# Substitutions in a minibinder against a cysteine-rich VLP domain-containing protein

Target, from a Eubacteriales cysteine-rich VLP domain-containing protein: MDIRCKRCLLREMANEDMYHRIQRTIDAIPPKLRCSKVEYDARLALCKECEKLIGGMCRVCGCFVEVRAAKKSEHCPGIPRRWDGL

Starting minibinder, 92 residues: NDAELSGSKDADELELFFGAMLFQARKFAEENGEDEKEIKRLIRIALREARKKLRRDGSITLREVRDLLIEVIGDKSVAERLLEEVLENPNQ

Predicted structure:
């Protein structure tokens, strides 16, 4: 069974400590440097279609995509990039 | 060509990656015949070295983190298994 249901995996992050740590990290991003909801959702939609995403983490950089995609100037670490800095 | 561990991390991404590794350390140690307390100690040393490199260079790649783990743990097989376990099962 393929567990690449990214939306399901995000909701099923059974590690509540990691989920809360990820949320705190996103909340700490200065508002000026954070993506809008529309930009963020668009980036996450692209990550959810990527085979490199497992359990919320992109294996190219070892980064939780929910954190990385929230940073306006950041880009997808893949080659080719699925999304670019803003 | 994403399989080469080439993606860069900033500070908060580095901390979260090592947090996931420390979270799994007990299970990893039990499954691989390693001492949990020693593995956690070595992971924390590797994190300290990774922080230094990040400050110096402005970024750190996942490959560089792997290389630090190999150096600090002193056992390439153990270090690589630990890294792969986090990448394949970040929430276990």
């Amino acid at each position: 069974m393929d567990i690449r249901c990214k939306r399901c995996l995000l909701r099923e992050m059974a590690n509540e400590d990691m989920y809360h740590r990820i949320q705190r990290t996103i909340d700490a991003i200065p508002p000026k440097l954070r993506c809008s909801k529309v930009e963020y959702d668009a980036r996450l939609a692209l990550c959810k279609e990527c085979e490199k995403l497992i359990g919320g983490m992109c294996r190219v950089c070892g980064c939780f995509v929910e954190v990385r995609a929230a940073k306006k100037s950041e880009h997808c670490p893949g080659i080719p990039r699925r999304w670019d800095g803003l | 060509n994403d399989a080469e561990l080439s993606g860069s991390k900033d500070a908060d991404e580095l901390e979260l990656f090592f947090g996931a590794m420390l979270f799994q350390a007990r299970k990893f140690a039990e499954e691989n015949g390693e001492d949990e307390k020693e593995i956690k100690r070595l992971i924390r040393i590797a994190l300290r070295e990774a922080r230094k490199k990040l400050r110096r260079d402005g970024s750190i790649t996942l490959r560089e983190v792997r290389d630090l783990l190999i150096e600090v743990i002193g056992d390439k097989s153990v270090a690589e298994r630990l890294l792969e376990e986090v990448l394949e099962n970040p929430n276990q």

The site combines a nonpolar patch (target Ile22, Met57, Phe64, Val67), exposed loop backbone (Val60 to Cys63) and a largely basic rim (Arg21, Arg59, Arg68, Lys71). The binder meets it mainly with its N-terminal loop, helices 1 and 4, and C-terminal tail. All structures and rankings are computed predictions of binding, based on a model's assessment of the interface, and none is measured. Each design substitutes binder residues in the incumbent, the best design so far.

Design 1 combines Lys9→Met and Gly19→Asp. Loop residue Lys9 hydrogen-bonds to the backbone of target Cys61 and Gly62; Gly19, in helix 1, grazes target Met18 and Arg21. The design ranks higher and becomes the incumbent. Met9 rests against target Cys63 and Asp19 forms a salt bridge with target Arg21, although binder Asp12 loses its bridge to target Lys71. Either substitution could explain the gain.

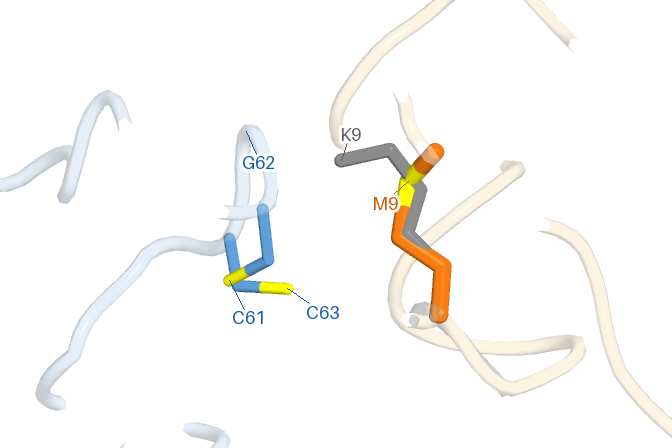
Lys9→Met beside target Cys61, Gly62 and Cys63, with the old side chain gray, the new orange and target residues blue. Throughout, dashed lines are the polar contacts of just the one model drawn; the discussion ignores those that don't recur across predictions.

Design 2 makes Asn91→Ala in the tail, where asparagine touches target Leu10, Met13 and Asn15 and hydrogen-bonds to the Gly55 backbone. It ranks higher and is carried forward. Alanine keeps only the Met13 and Asn15 contacts, so the benefit may come from removing a polar amide from partly nonpolar surroundings.

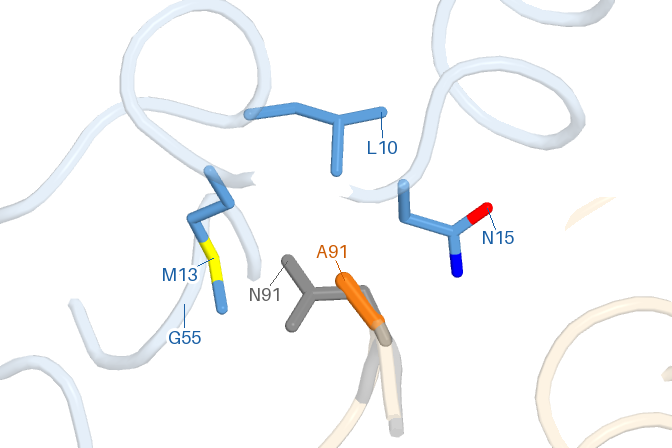
Asn91→Ala with target Leu10, Met13, Asn15 and Gly55.

Design 3 carries Ser6→Thr, Lys27→Arg and Leu87→Lys. Loop residue Ser6 pairs its backbone with target Val60, Lys27 (helix 1) brushes target Met1, and Leu87 (helix 4) lies against target Arg59. The combination ranks lower. Thr6 loses the backbone bond, Arg27 only skims target Ile3, and Lys87 puts positive charge beside Arg59. Both the lost bond and repulsion are plausible causes.

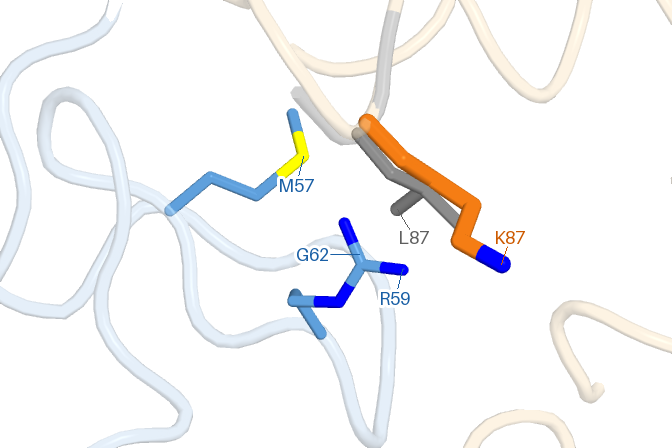
Leu87→Lys with target Met57, Arg59 and Gly62.

Design 4 introduces Met9→Tyr, Leu16→Ile and Lys27→Thr. Met9 touches target Cys63, Lys27 is peripheral, and Leu16 (helix 1) nestles among target Arg21, Ile22, Thr25, Phe64 and Val67. This design ranks far lower. Tyr9 shifts to target Cys61 and Gly62, Ile16 loses Arg21, and binder Ala20 leaves target Phe64. A β-branched residue at 16 or a bulky ring at 9 may unseat the helix.

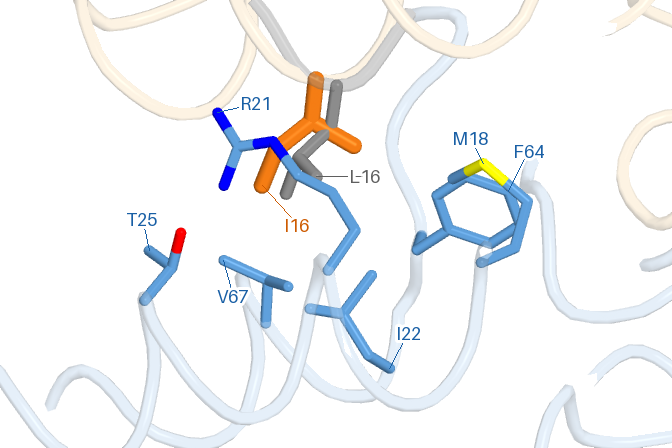
Leu16→Ile with target Arg21, Ile22, Thr25, Phe64 and Val67.

Design 5 combines Glu4→Asp, Glu13→Asn and Phe23→Met. Loop residue Glu4 has no stable partner. In helix 1, Glu13 bridges target Arg68 and Lys71 but lies near Glu74, and Phe23 grazes target Asp17. Ranking higher, this becomes the incumbent. Asp4 bridges target Lys52 and Arg59, and neighbouring binder Leu5 gains a backbone bond to Arg59. Asn13 contacts target Cys63 and Val67 and hydrogen-bonds to the Phe64 backbone, while Met23 lies across target Asp17, Met18 and Arg21. Loop anchoring and closer helix packing may both contribute.

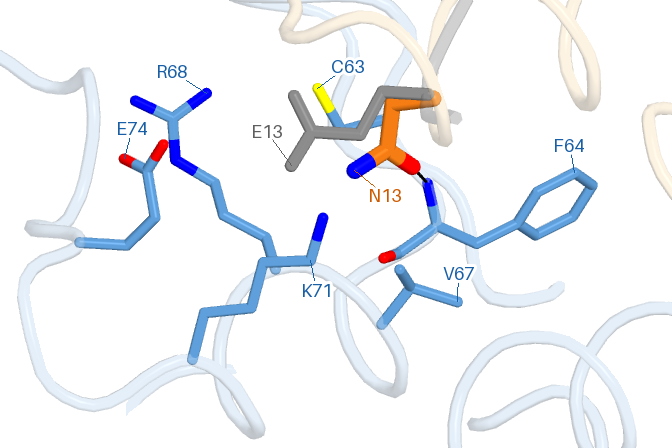
Glu13→Asn with target Cys63, Phe64, Val67, Arg68, Lys71 and Glu74.

Design 6 pairs Asp19→Phe with Glu84→Lys in helix 4. The two acids bridge target Arg21 and Arg59, respectively. The ranking is essentially unchanged, so the incumbent stays. Phe19 covers target Met18 and Arg21, and Lys84 has no lasting contact. Either the bridges matter little or the new packing offsets their loss.

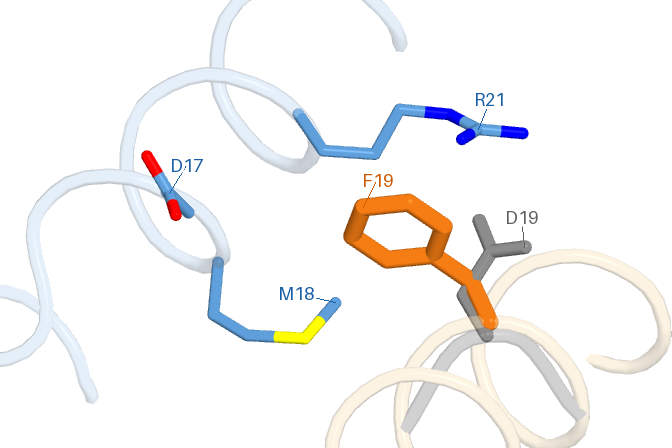
Asp19→Phe with target Asp17, Met18 and Arg21.

Design 7 makes Glu85→Ala, replacing a helix 4 acid close to target Asp2. It ranks about level. Alanine makes no stable contact, suggesting that the like-charge pairing it removes costs little.

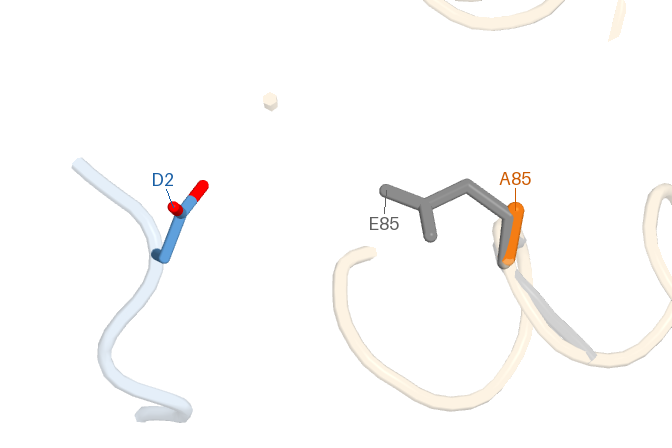
Glu85→Ala with target Asp2.

Design 8 makes Glu85→Leu, again replacing the acid near target Asp2. The ranking scarcely moves. Leucine also finds no partner, so extra nonpolar bulk appears to go unused here.

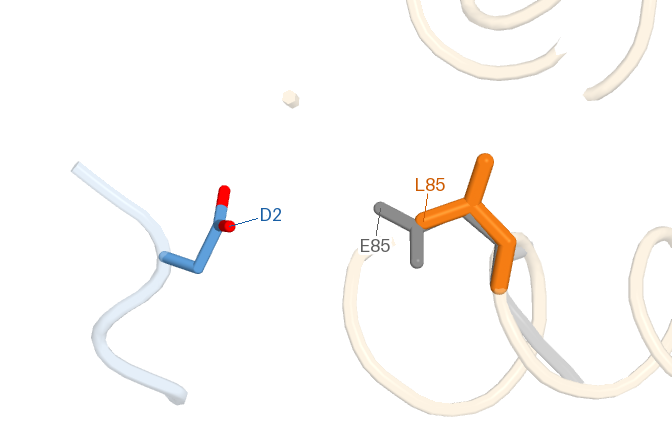
Glu85→Leu with target Asp2.

Design 9 makes Asn13→Arg, where asparagine contacts target Cys63, Val67 and the Phe64 backbone. The result ranks lower. Arginine gains a bridge to target Glu74 but loses the backbone bond and approaches target Arg68, while binder Met9 loses most of its packing. Its bulk and charge probably outweigh the new bridge.

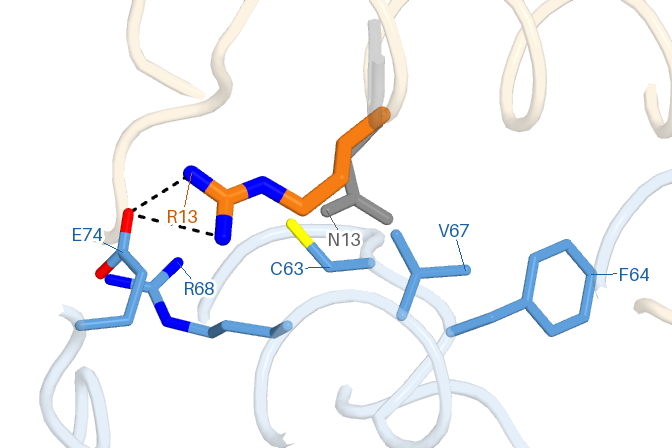
Asn13→Arg with target Cys63, Phe64, Val67, Arg68 and Glu74.

Design 10 carries Asp4→Glu and Leu54→Phe. Asp4 bridges target Lys52 and Arg59; Leu54, in helix 2, has no persistent target contact. It ranks below the incumbent. Neither new residue engages the target. The lost bridges may be responsible, though an effect of Phe54 on the binder's fold cannot be excluded.

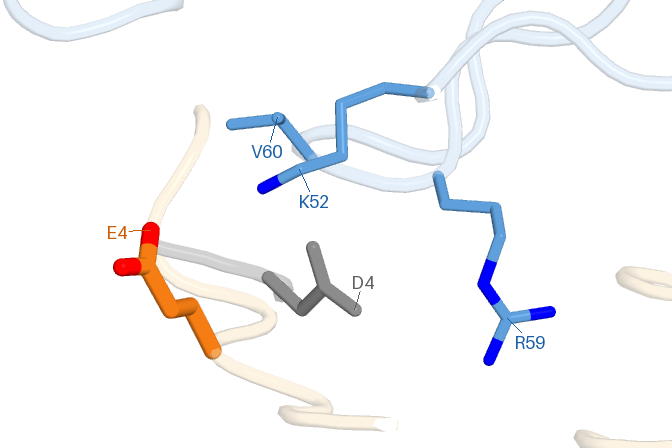
Asp4→Glu with target Lys52, Arg59 and Val60.

Design 11 alters both ends with Ala3→Gly and Ala91→Ile. Ala3 grazes target Val60, and Ala91 touches target Met13. The rank is comparable. Ile91 spreads over target Leu10, Met13, Asn15, Met18 and Phe64, while Gly3 remains marginal. The added contacts bring no evident gain, perhaps because binder Asp4 and Glu88 lose some packing.

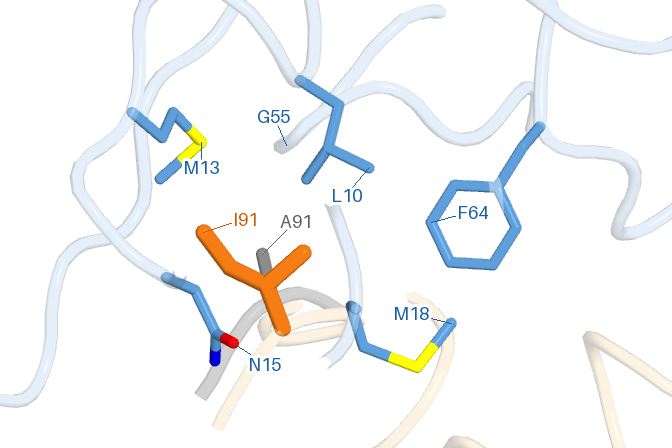
Ala91→Ile with target Leu10, Met13, Asn15, Met18 and Phe64.

Design 12 combines Met9→Leu and Asn13→Asp. Met9 runs along target Cys61 to Cys63, and Asn13 bonds to the target Phe64 backbone. It roughly ties with the incumbent. Leu9 retains only Cys61 and Asp13 only Cys63, suggesting that the backbone bond is dispensable.

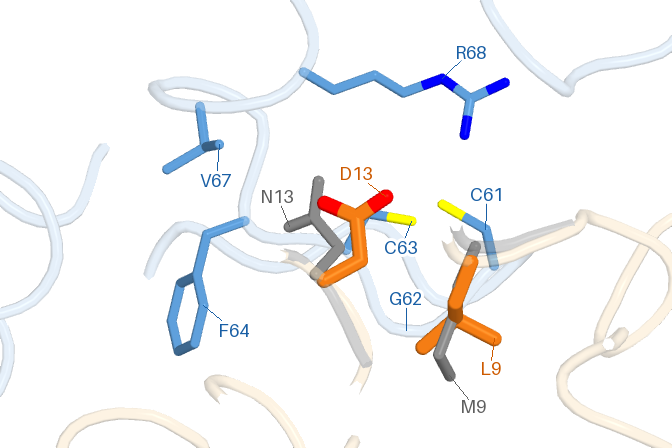
Asn13→Asp and Met9→Leu with target Cys61 to Phe64, Val67 and Arg68.

Design 13 changes helix 1 with Asn13→Asp, Met23→Lys and Lys27→Glu. Asn13 meets target Cys63, Phe64 and Val67; Met23 covers target Asp17, Met18 and Arg21; and Lys27 in this incumbent bridges target Asp2. No clear change in rank follows. Asp13 keeps only Cys63 and Glu27 disengages, but Lys23 bridges Asp17 and still touches Met18, which may compensate.

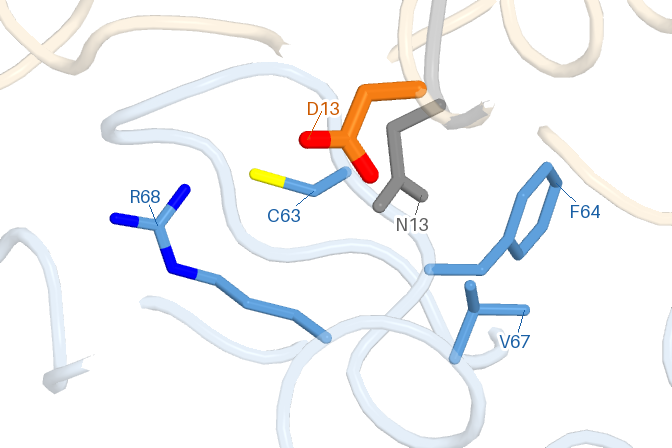
Asn13→Asp with target Cys63, Phe64, Val67 and Arg68.

Design 14 introduces Asp4→Glu, Met9→Ile and Asp19→Pro. Asp4 bridges target Lys52 and Arg59, Met9 lines target Cys61 to Cys63, and Asp19 bridges target Arg21. It ranks far lower. Glu4 keeps both bridges this time, Ile9 loses target Gly62, and Pro19 hardly reaches Arg21. Proline lacks the amide hydrogen a helix needs, so distortion of helix 1 is a likely cause, though it is not tested alone.

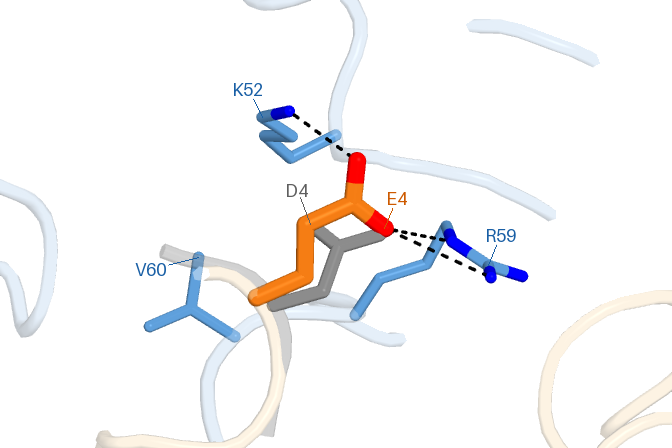
Asp4→Glu with target Lys52, Arg59 and Val60.

Design 15 pairs Leu5→Met with Asp19→Tyr. Leu5 makes backbone bonds to target Arg59 and Val60, and Asp19 pairs with target Arg21. The ranking holds about steady. Met5 preserves both bonds, as expected of main-chain contacts. Tyr19 hydrogen-bonds to target Asp17 and covers Met18 and Arg21, apparently an even trade for the salt bridge and some packing by binder Met23.

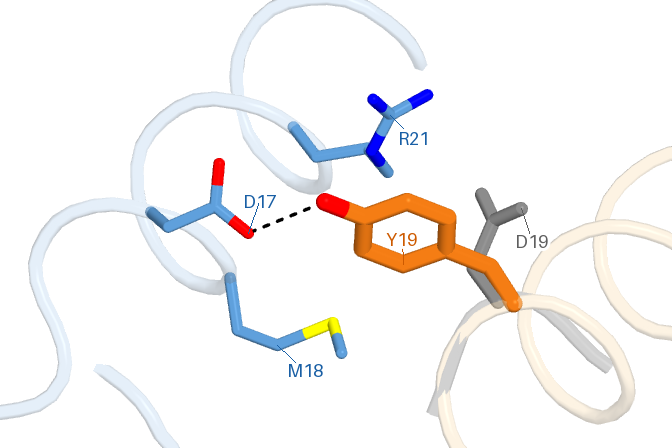
Asp19→Tyr with target Asp17, Met18 and Arg21.

Design 16 makes Lys27→Leu, where lysine bridges target Asp2. It ranks much the same. Leucine does not engage the target, implying that this peripheral bridge adds little.

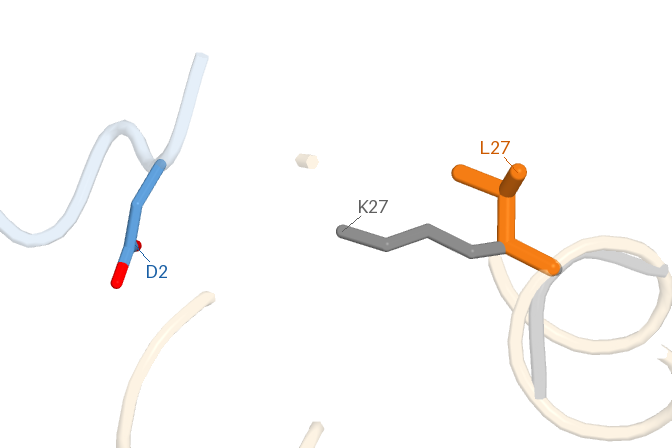
Lys27→Leu with target Asp2.

Design 17 combines Asn13→Asp and Leu87→Met. Asn13 contacts target Cys63, Phe64 and Val67, and Leu87 rests on target Arg59. It ranks neither clearly higher nor lower. Asp13 exchanges the Phe64 and Val67 contacts for a bridge to target Arg68, and Met87 stays against Arg59. Both seem to be conservative replacements.

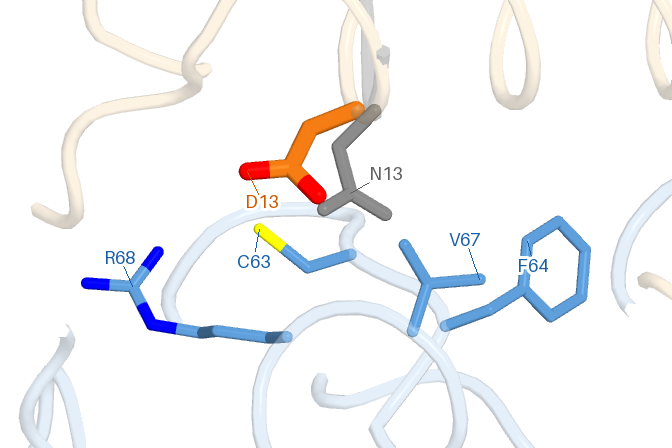
Asn13→Asp with target Cys63, Phe64, Val67 and Arg68.

Design 5 is the best overall, ranking far higher than the start, with a confidently predicted interface. It carries Glu4→Asp, Lys9→Met, Glu13→Asn, Gly19→Asp, Phe23→Met and Asn91→Ala.

Final sequence: NDADLSGSMDADNLELFFDAMLMQARKFAEENGEDEKEIKRLIRIALREARKKLRRDGSITLREVRDLLIEVIGDKSVAERLLEEVLENPAQ

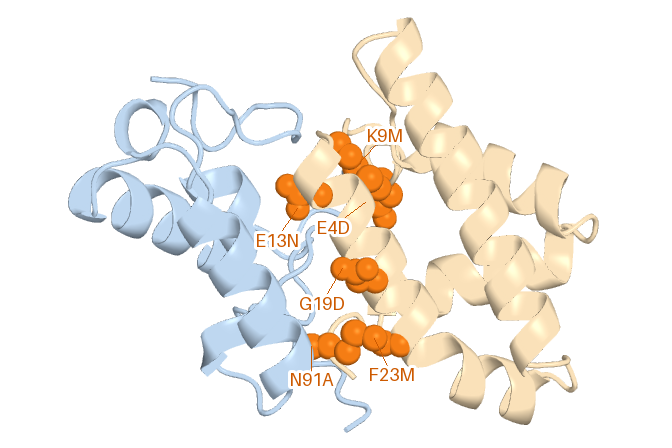
The final complex, with the target pale blue, the binder pale orange and side chains that differ from the start as orange spheres.

The predictions favor a binder whose residues 5 to 7 pair their backbone with target Arg59 and Val60, flanked by aspartate at 4 for the basic rim and methionine or leucine at 9. Binder Leu16, Phe17 and Pro90 cover the nonpolar patch, though the last two are never varied. Position 13 suits a short polar residue, asparagine or aspartate. Nonpolar side chains suit 87 (leucine or methionine) and 91 (alanine or isoleucine). Position 19 accepts aspartate or an aromatic ring, 23 accepts methionine or lysine, and 27 and 85 appear to matter little.

The predictions most directly disfavor arginine at 13. Proline at 19, isoleucine at 16, tyrosine or isoleucine at 9, glutamate at 4, threonine at 6 and lysine at 87 are also best avoided, although the evidence against each comes only from combined substitutions.